Review of nanobody designs against 2-phospho-L-lactate guanylyltransferase

The target was 2-phospho-L-lactate guanylyltransferase from Actinomycetes.

Target sequence: MQGTVYTFETDSREGVVLLDDGSPVPFDAAAFDAGGMRFLRPGQRVRMTLDPAGGRVVLVTLHTLPDPLR

Starting nanobody: QVQLQESGGGLVQAGGSLRLSCTTSGRVSEIKDHSWFRQAPGEEREFVGAILNKFGLPYYADSVKGRFTISRDNAKNTFYLQMNSLKTEDTAVYYCAASKGFRLYYSLKGYQYWGQGTQVTVSS

Modelled complex:
Amino acid sequence: MQGTVYTFETDSREGVVLLDDGSPVPFDAAAFDAGGMRFLRPGQRVRMTLDPAGGRVVLVTLHTLPDPLR
Amino acid sequence: QVQLQESGGGLVQAGGSLRLSCTTSGRVSEIKDHSWFRQAPGEEREFVGAILNKFGLPYYADSVKGRFTISRDNAKNTFYLQMNSLKTEDTAVYYCAASKGFRLYYSLKGYQYWGQGTQVTVSS
């Protein structure tokens, strides 16, 4: 799924992505760290991967980047 | 552990208002978000609204936007759903839910703690 970074807090590495319909999707430090980014800024386009059960974001990274190795 | 208790349900006429409460006890500091879901007879449980505690950011299902408001009282560990302009279609059992991790708040799988539910009946 894709969206636009709404906020990112560098200390906690937590944040919120807005989907194109405006729905906020939170992510935690583990999801951010899996994406291989040093930080995110409001307005950046990102893609997100959900866990197999579909309840949690497990990866957030720049929209144009391939999935990083785990 | 975390326990949730809903209250405030009842019978109300269409166009009326009702406020539901969800009181949280136990390890309340572990909770990242709270949400309300509802289930009408014969239907699947559906998302109503949520708040991301850290960001203070509420989100509502389209069917209730502008009519329902989520708020909280941190001193009482209580989470509210103010329901205005009620319709017969709002008749359901309303459930409070809570999550220790950031989840897709409209996904049932993201919530580890659930209340027992409170009945809301809207008559025409």

Every structure and effect described here was predicted, and none rests on a binding measurement.

1. The first design changed Arg103 to Gln and Leu104 to Asn in the binder's CDR3 (numbering is sequential along each chain). Arg103 lay against the target's like-charged Arg56, while Leu104 touched target Val25 and Leu50 and shared a backbone hydrogen bond with Gly55. Predicted affinity was lower, so the starting nanobody remained the incumbent, the best design so far. The variant could not be placed reliably, leaving the loss of nonpolar contact as only a possible cause.

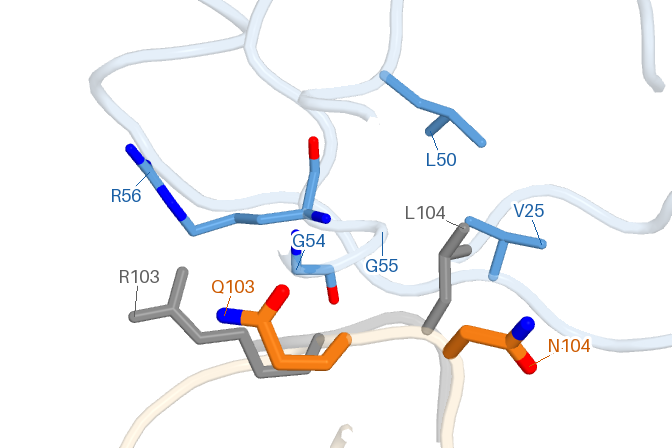
Arg103 to Gln and Leu104 to Asn, with old side chains in gray, new ones in orange, and target residues including Val25, Leu50 and Arg56 in blue. The close-ups each come from a single predicted structure, whose polar contacts are dashed; only those that persist from model to model count as bonds in the text.

2. Leu52, a CDR2 residue resting on target Pro26, was changed to Phe. The edit was predicted to be tolerated, but was not kept. The ring reached target Pro24 as well as Pro26, and the extra contact apparently added little.

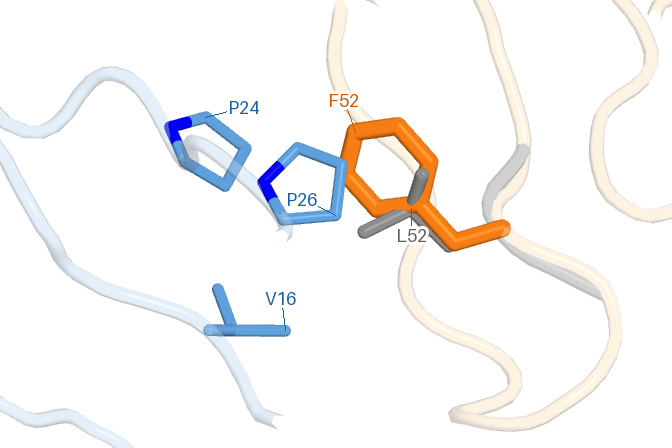
Leu52 to Phe beside target Val16, Pro24 and Pro26.

3. Editing Tyr105 to Gly removed a CDR3 ring that lay against target Pro24. Predicted affinity was essentially unchanged, and the incumbent stayed. Gly105 made no lasting contact and binder Tyr59 lost its hold on target Ser23, but binder Leu57 gained target Val16, which may have compensated.

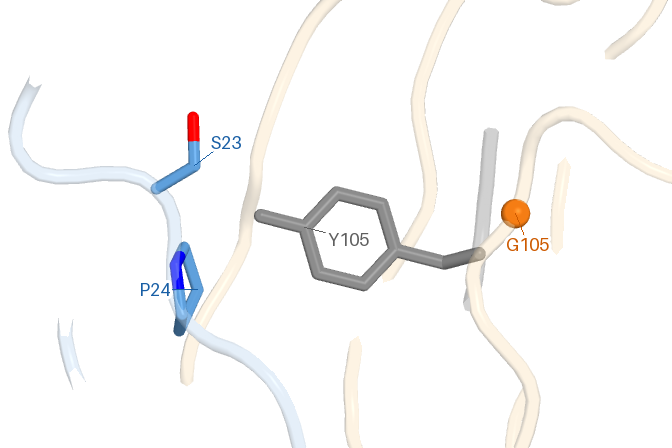
Tyr105 to Gly near target Ser23 and Pro24.

4. Two CDR3 edits came together, Leu104 to Ala and Gly110 to Tyr. Leu104 touched target Val25 and Leu50, whereas Gly110 had no stable partner. The modelled interface improved, and both edits were carried forward. Ala104 kept Leu50 and the backbone bond to target Gly55, while Tyr110 lay over target Gly54 and Gly55 and hydrogen-bonded to the backbone of Ala53 and Gly54. Binder Tyr105 moved to target Met1 and Leu50, binder Tyr106 bonded to the target's Pro24 backbone, and binder Arg103 left target Arg56. The loop seemed to settle more favorably, though neither edit could be credited alone.

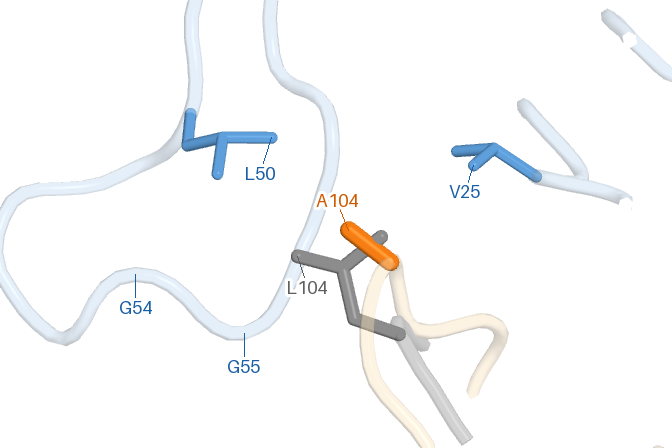
Leu104 to Ala with target Val25, Leu50, Gly54 and Gly55.

5. In CDR2, Tyr59 was changed to Glu. The tyrosine had hydrogen-bonded to target Ser23 and rested against Ser23 and Pro24. Predicted affinity was far lower, and the edit was dropped. No dependable binding arrangement emerged, plausibly because a flexible, charged side chain could not replace a ring against proline.

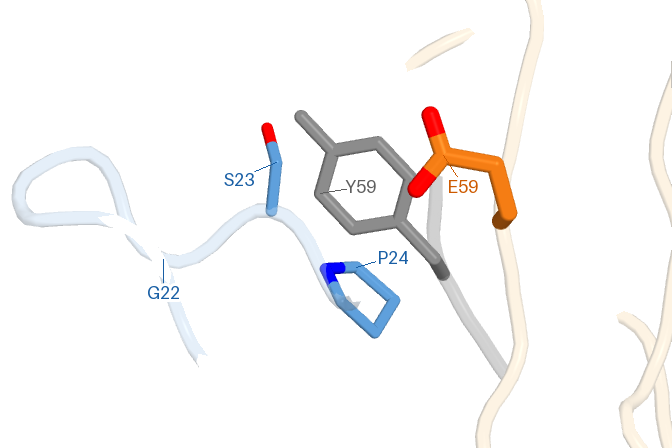
Tyr59 to Glu beside target Gly22, Ser23 and Pro24.

6. This design combined Phe102 to Tyr with Arg103 to Val in CDR3. Phe102 sat against target Glu14, Pro26, Phe27 and Asp28, while Arg103 only grazed Pro26, Gly55 and Arg56. The pair was predicted to be damaging and was not adopted. Tyr102 added a hydrogen bond to Glu14, binder Lys32 formed a salt bridge there, and Val103 made little contact. However, binder Ala104 traded target Leu50 for closer contact with Gly55, and binder Tyr106 lost its bond to target Pro24, losses that may have outweighed the gains.

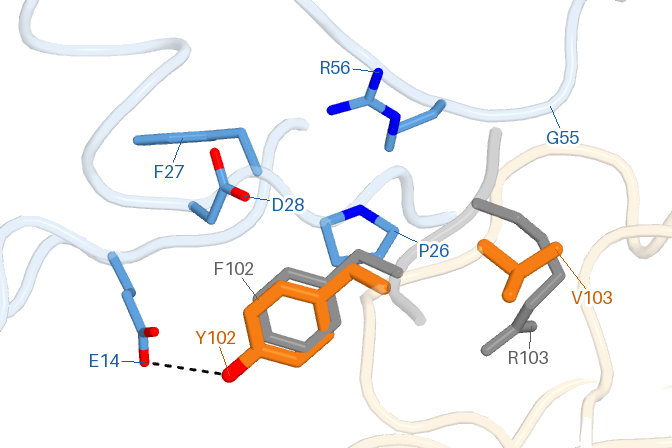
Phe102 to Tyr and Arg103 to Val among target Glu14, Pro26, Phe27, Asp28, Gly55 and Arg56.

7. Phe102 to Tyr was then made alone, at the same patch of target Glu14, Pro26, Phe27 and Asp28. It was predicted to be advantageous and entered the incumbent. The ring kept its contacts, and the likely benefit was its hydroxyl's hydrogen bond to Glu14; binder Arg103 also settled against target Gly55. The comparison pointed to Val103 as the liability in design 6.

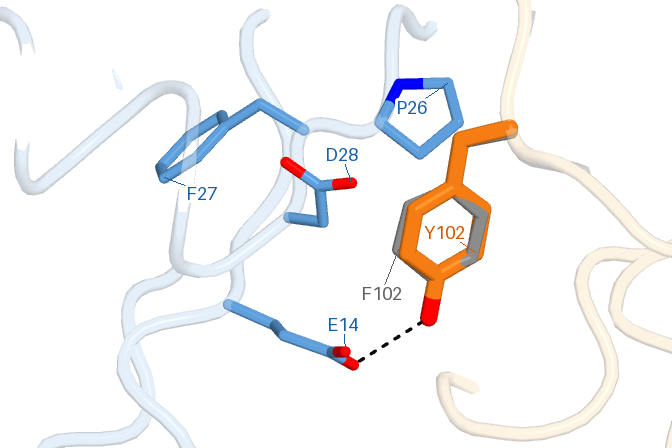
Phe102 to Tyr with target Glu14, Pro26, Phe27 and Asp28.

8. Leu57 in CDR2, which touched target Tyr6, Val16 and Pro24, was shortened to Val. The modelled interface was about as good as before, so Leu stayed. Val57 kept Tyr6 and Pro24, while binder Leu52 picked up Val16, perhaps covering for the shorter side chain.

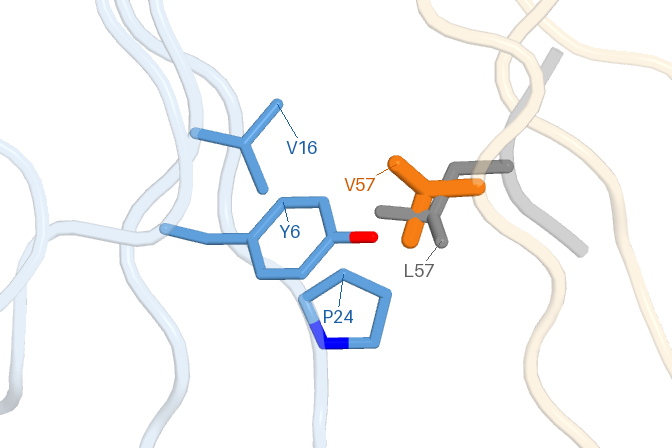
Leu57 to Val near target Tyr6, Val16 and Pro24.

9. Tyr59 to Met replaced the CDR2 ring that contacted target Ser23 and Pro24. The modelled interface deteriorated sharply, and Tyr was retained. Met59 touched Pro24 but lost Ser23, including the hydrogen bond. Together with design 5, this suggested that the site needed tyrosine's combination of ring and hydroxyl.

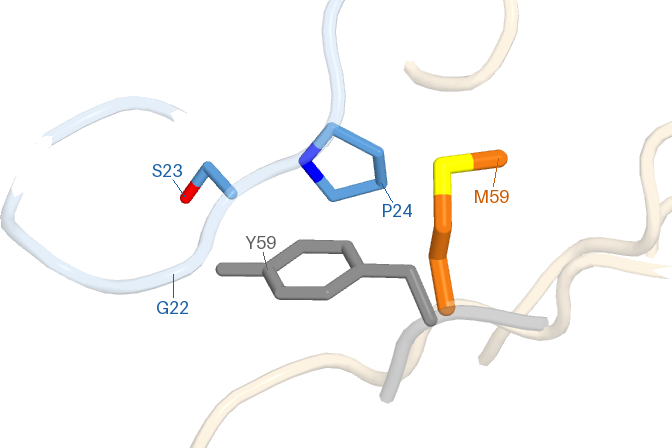
Tyr59 to Met with target Gly22, Ser23 and Pro24.

10. Lys32 to Asn in CDR1 was paired with Phe55 to Met in CDR2. Lys32 only brushed target Glu14, whereas Phe55 covered target Thr7, Glu9, Glu14, Gly15 and Val16. Predicted affinity was much lower, and both edits were discarded. The variant's position on the target was uncertain. A flat ring suits the surface over a strand glycine, so its loss was a plausible cause, though not an isolated one.

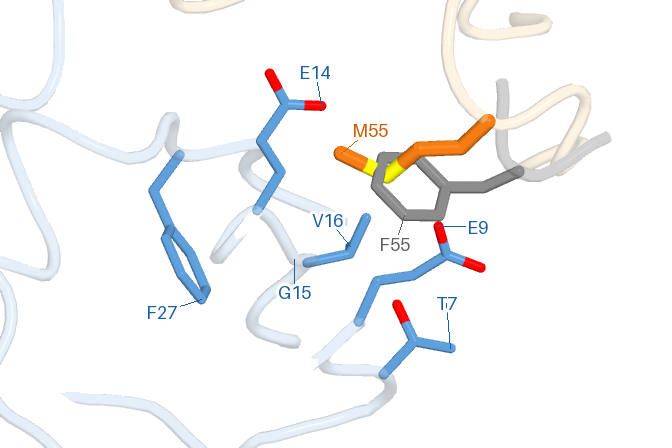
Phe55 to Met beside target Thr7, Glu9, Glu14, Gly15 and Val16.

11. Within CDR2, Phe55 was changed to Asn and Leu57 to Met. The former covered the strands around target Gly15, and the latter touched target Tyr6, Val16 and Pro24. The combination was predicted to be severely damaging, leaving the incumbent in place. There was no trustworthy complex to inspect. Suspicion again fell on losing the ring, although Met57 could have contributed.

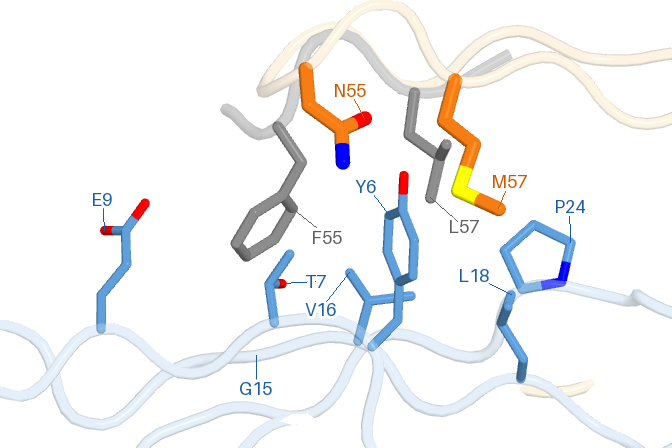
Phe55 to Asn and Leu57 to Met near target Tyr6, Thr7, Gly15, Val16 and Pro24.

12. Ala104 to Ser added a hydroxyl to a CDR3 residue that touched target Met1 and Leu50 and bonded through its backbone to Gly55. Predicted affinity fell steeply, so Ala stayed. The variant found no convincing placement. A hydroxyl among nonpolar side chains probably gave up water without gaining a partner, a reading also consistent with Asn104 in design 1.

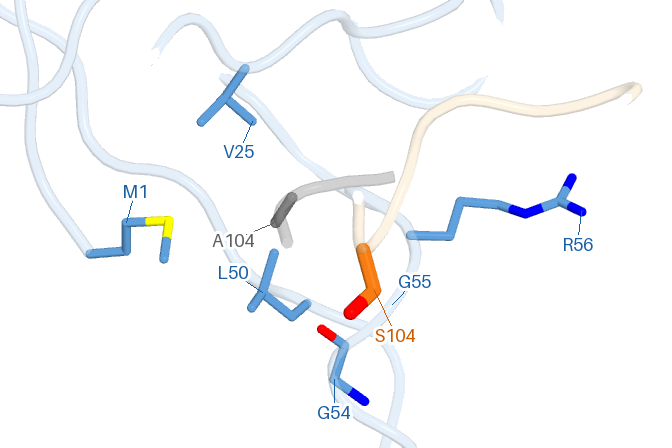
Ala104 to Ser, with the variant laid onto the earlier design's pose, near target Met1, Val25, Leu50 and Gly55.

13. The next design joined Phe55 to Tyr in CDR2 with Tyr110 to Ser in CDR3. Phe55 lay across the patch around target Gly15, while Tyr110 touched target Gly55 and bonded to the Ala53 backbone. The modelled interface deteriorated, and neither edit was kept. Tyr55 held target Thr7, Gly15 and Val16 but lost Glu9 and Glu14, and Ser110 made no persistent contact. Either loss could have been responsible.

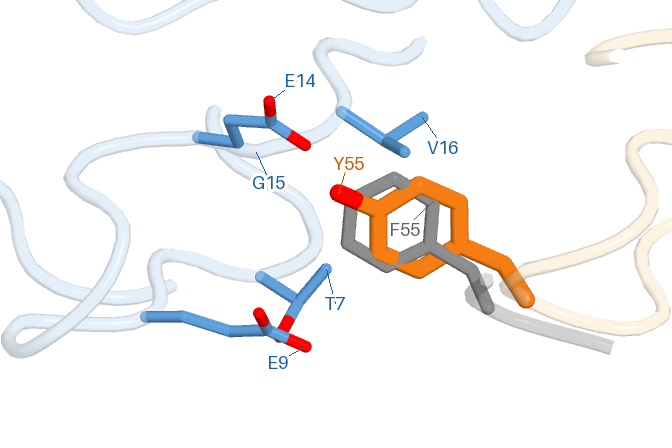
Phe55 to Tyr with target Thr7, Glu9, Glu14, Gly15 and Val16.

14. Tyr105 to Glu and Tyr106 to Glu altered adjacent CDR3 residues. Tyr105 had touched target Met1, Leu50 and Gly54, and Tyr106 had bonded to the backbone of target Pro24. With predicted affinity far lower, the design was set aside. Neither glutamate engaged the target, and binder Tyr59 lost target Ser23. Two carboxylates were probably a poor match for this largely nonpolar surface.

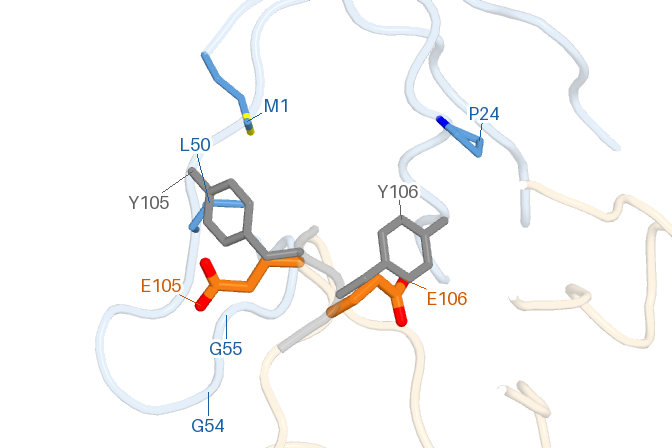
Tyr105 to Glu and Tyr106 to Glu near target Met1, Pro24, Leu50 and Gly54.

15. Lys54 to Arg in CDR2 accompanied the reversion of Tyr102 to Phe in CDR3. Lys54 formed salt bridges with target Glu9 and Glu14 and a hydrogen bond with Ser12, and Tyr102 also bonded to Glu14. These edits were predicted to be strongly damaging and were dropped. Arg54 kept Ser12 and Glu14 but lost Glu9, while Phe102 kept its packing without the hydrogen bond. The reversion undid the gain of design 7, and arginine may have added to the cost.

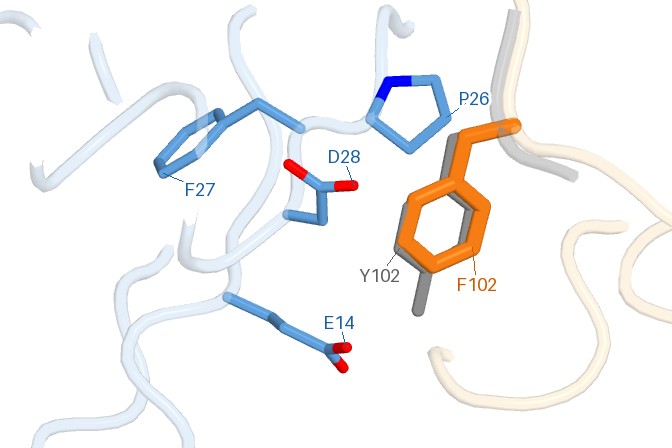
Tyr102 to Phe beside target Glu14, Pro26, Phe27 and Asp28.

16. Binder Asn53 was changed to Val in CDR2, and Arg103 to Tyr in CDR3. Asn53 had no regular contact with the target, and Arg103 rested on target Gly55. Predicted affinity was much higher, making this design the incumbent. Val53 also lacked a partner, but Tyr103 lay against target Gly55 and Arg56 and hydrogen-bonded to Arg56. A neutral ring plausibly suited that positive neighbor better than arginine did, and reached further than the valine of design 6. An indirect contribution from Val53 could not be excluded.

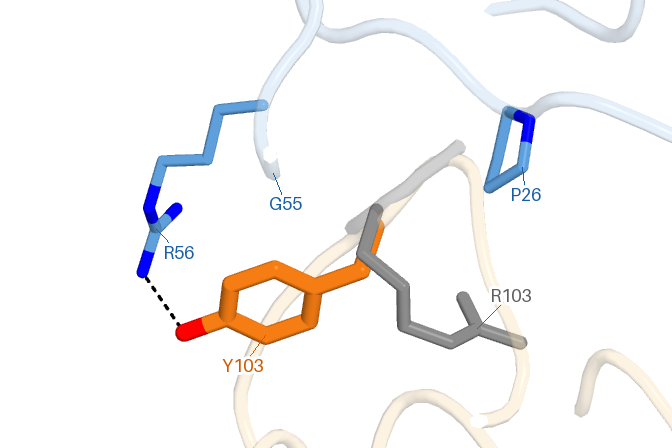
Arg103 to Tyr with target Pro26, Gly55 and Arg56.

17. Leu57 to Val returned in CDR2, now with Gln112 to Asp in CDR3. Leu57 touched target Tyr6 and Val16, while Gln112 had no stable contact. The pair was predicted to be tolerated, without displacing the incumbent. Val57 exchanged Val16 for target Pro24, and Asp112 stayed unengaged. As in design 8, a smaller nonpolar side chain seemed sufficient at position 57.

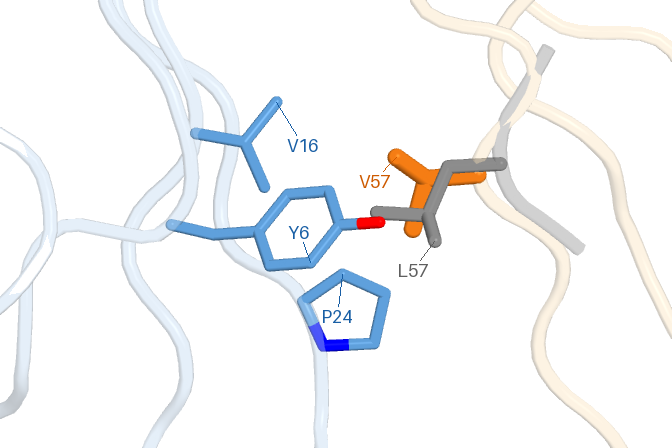
Leu57 to Val beside target Tyr6, Val16 and Pro24.

18. Lys54 to Arg in CDR2 was combined with Tyr111 to Val in CDR3. Lys54 engaged target Glu9, Ser12 and Glu14, whereas Tyr111 had no consistent partner on the target. The modelled interface deteriorated greatly, and the incumbent stood. Arg54 kept both salt bridges but lost the Ser12 hydrogen bond. That change hardly explained so large an effect, and Tyr111 may have been supporting the shape of its loop.

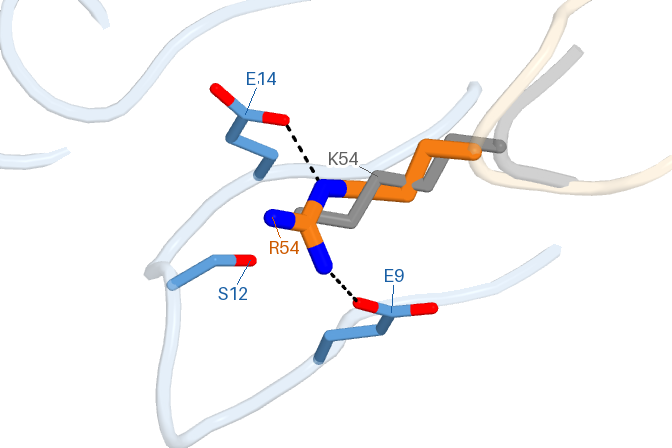
Lys54 to Arg among target Glu9, Ser12 and Glu14.

19. Leu52 to Ile in CDR2 came with Tyr102 to Val in CDR3. Leu52 touched target Val16 and Pro26, and Tyr102 spanned target Glu14, Pro26, Phe27 and Asp28. Predicted affinity dropped a long way, and the edits were rejected. Ile52 touched target Pro24 and Pro26, while Val102 lost the whole patch and merely skimmed target Arg56. Removal of the ring was the likelier cause, though the edits were not separated.

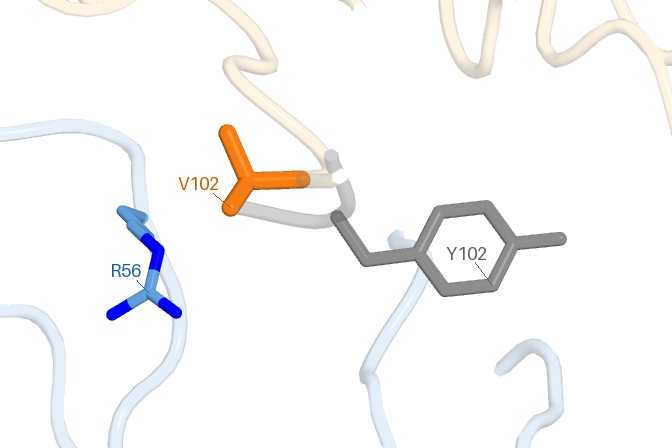
Tyr102 to Val, with the old binder laid onto the new pose, near target Arg56.

The best overall was design 16, with a confidently modelled interface and far higher predicted affinity than the starting nanobody. It carried Asn53 to Val, Phe102 to Tyr, Arg103 to Tyr, Leu104 to Ala and Gly110 to Tyr.

Final nanobody: QVQLQESGGGLVQAGGSLRLSCTTSGRVSEIKDHSWFRQAPGEEREFVGAILVKFGLPYYADSVKGRFTISRDNAKNTFYLQMNSLKTEDTAVYYCAASKGYYAYYSLKYYQYWGQGTQVTVSS

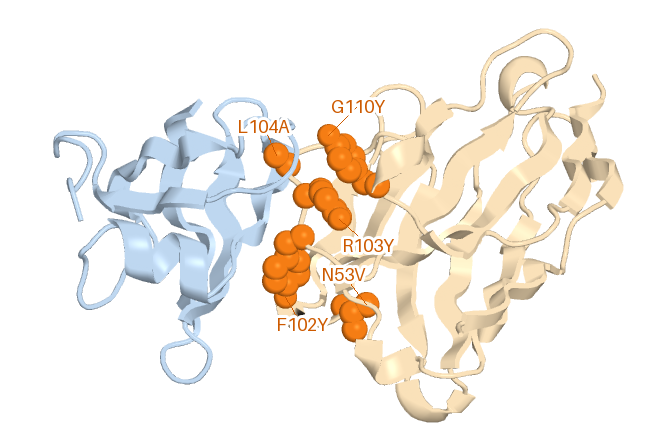
The whole final complex, with the target in pale blue, the binder in pale orange and side chains that differ from the start as orange spheres.

In CDR2, the predictions favored Lys54 between target Glu9, Ser12 and Glu14, Phe55 over the strand at target Gly15, and Tyr59 against target Ser23 and Pro24. Binder positions 52 and 57 allowed some nonpolar variation, accepting Phe and Val respectively. In CDR3, they favored Tyr102 bonded to target Glu14 and a nonpolar residue at 104 beside target Leu50, with its backbone paired to target Gly55. Tyrosines at binder positions 103 and 110 suited the target loop from Ala53 to Arg56, although each arrived with a second edit.

The predictions argued most directly against Glu or Met at binder position 59 and Ser at 104, and by comparison against Val at 103. Paired edits also cautioned against Arg at 54, replacing Phe55, removing the ring at 102 and placing acidic side chains at 105 and 106.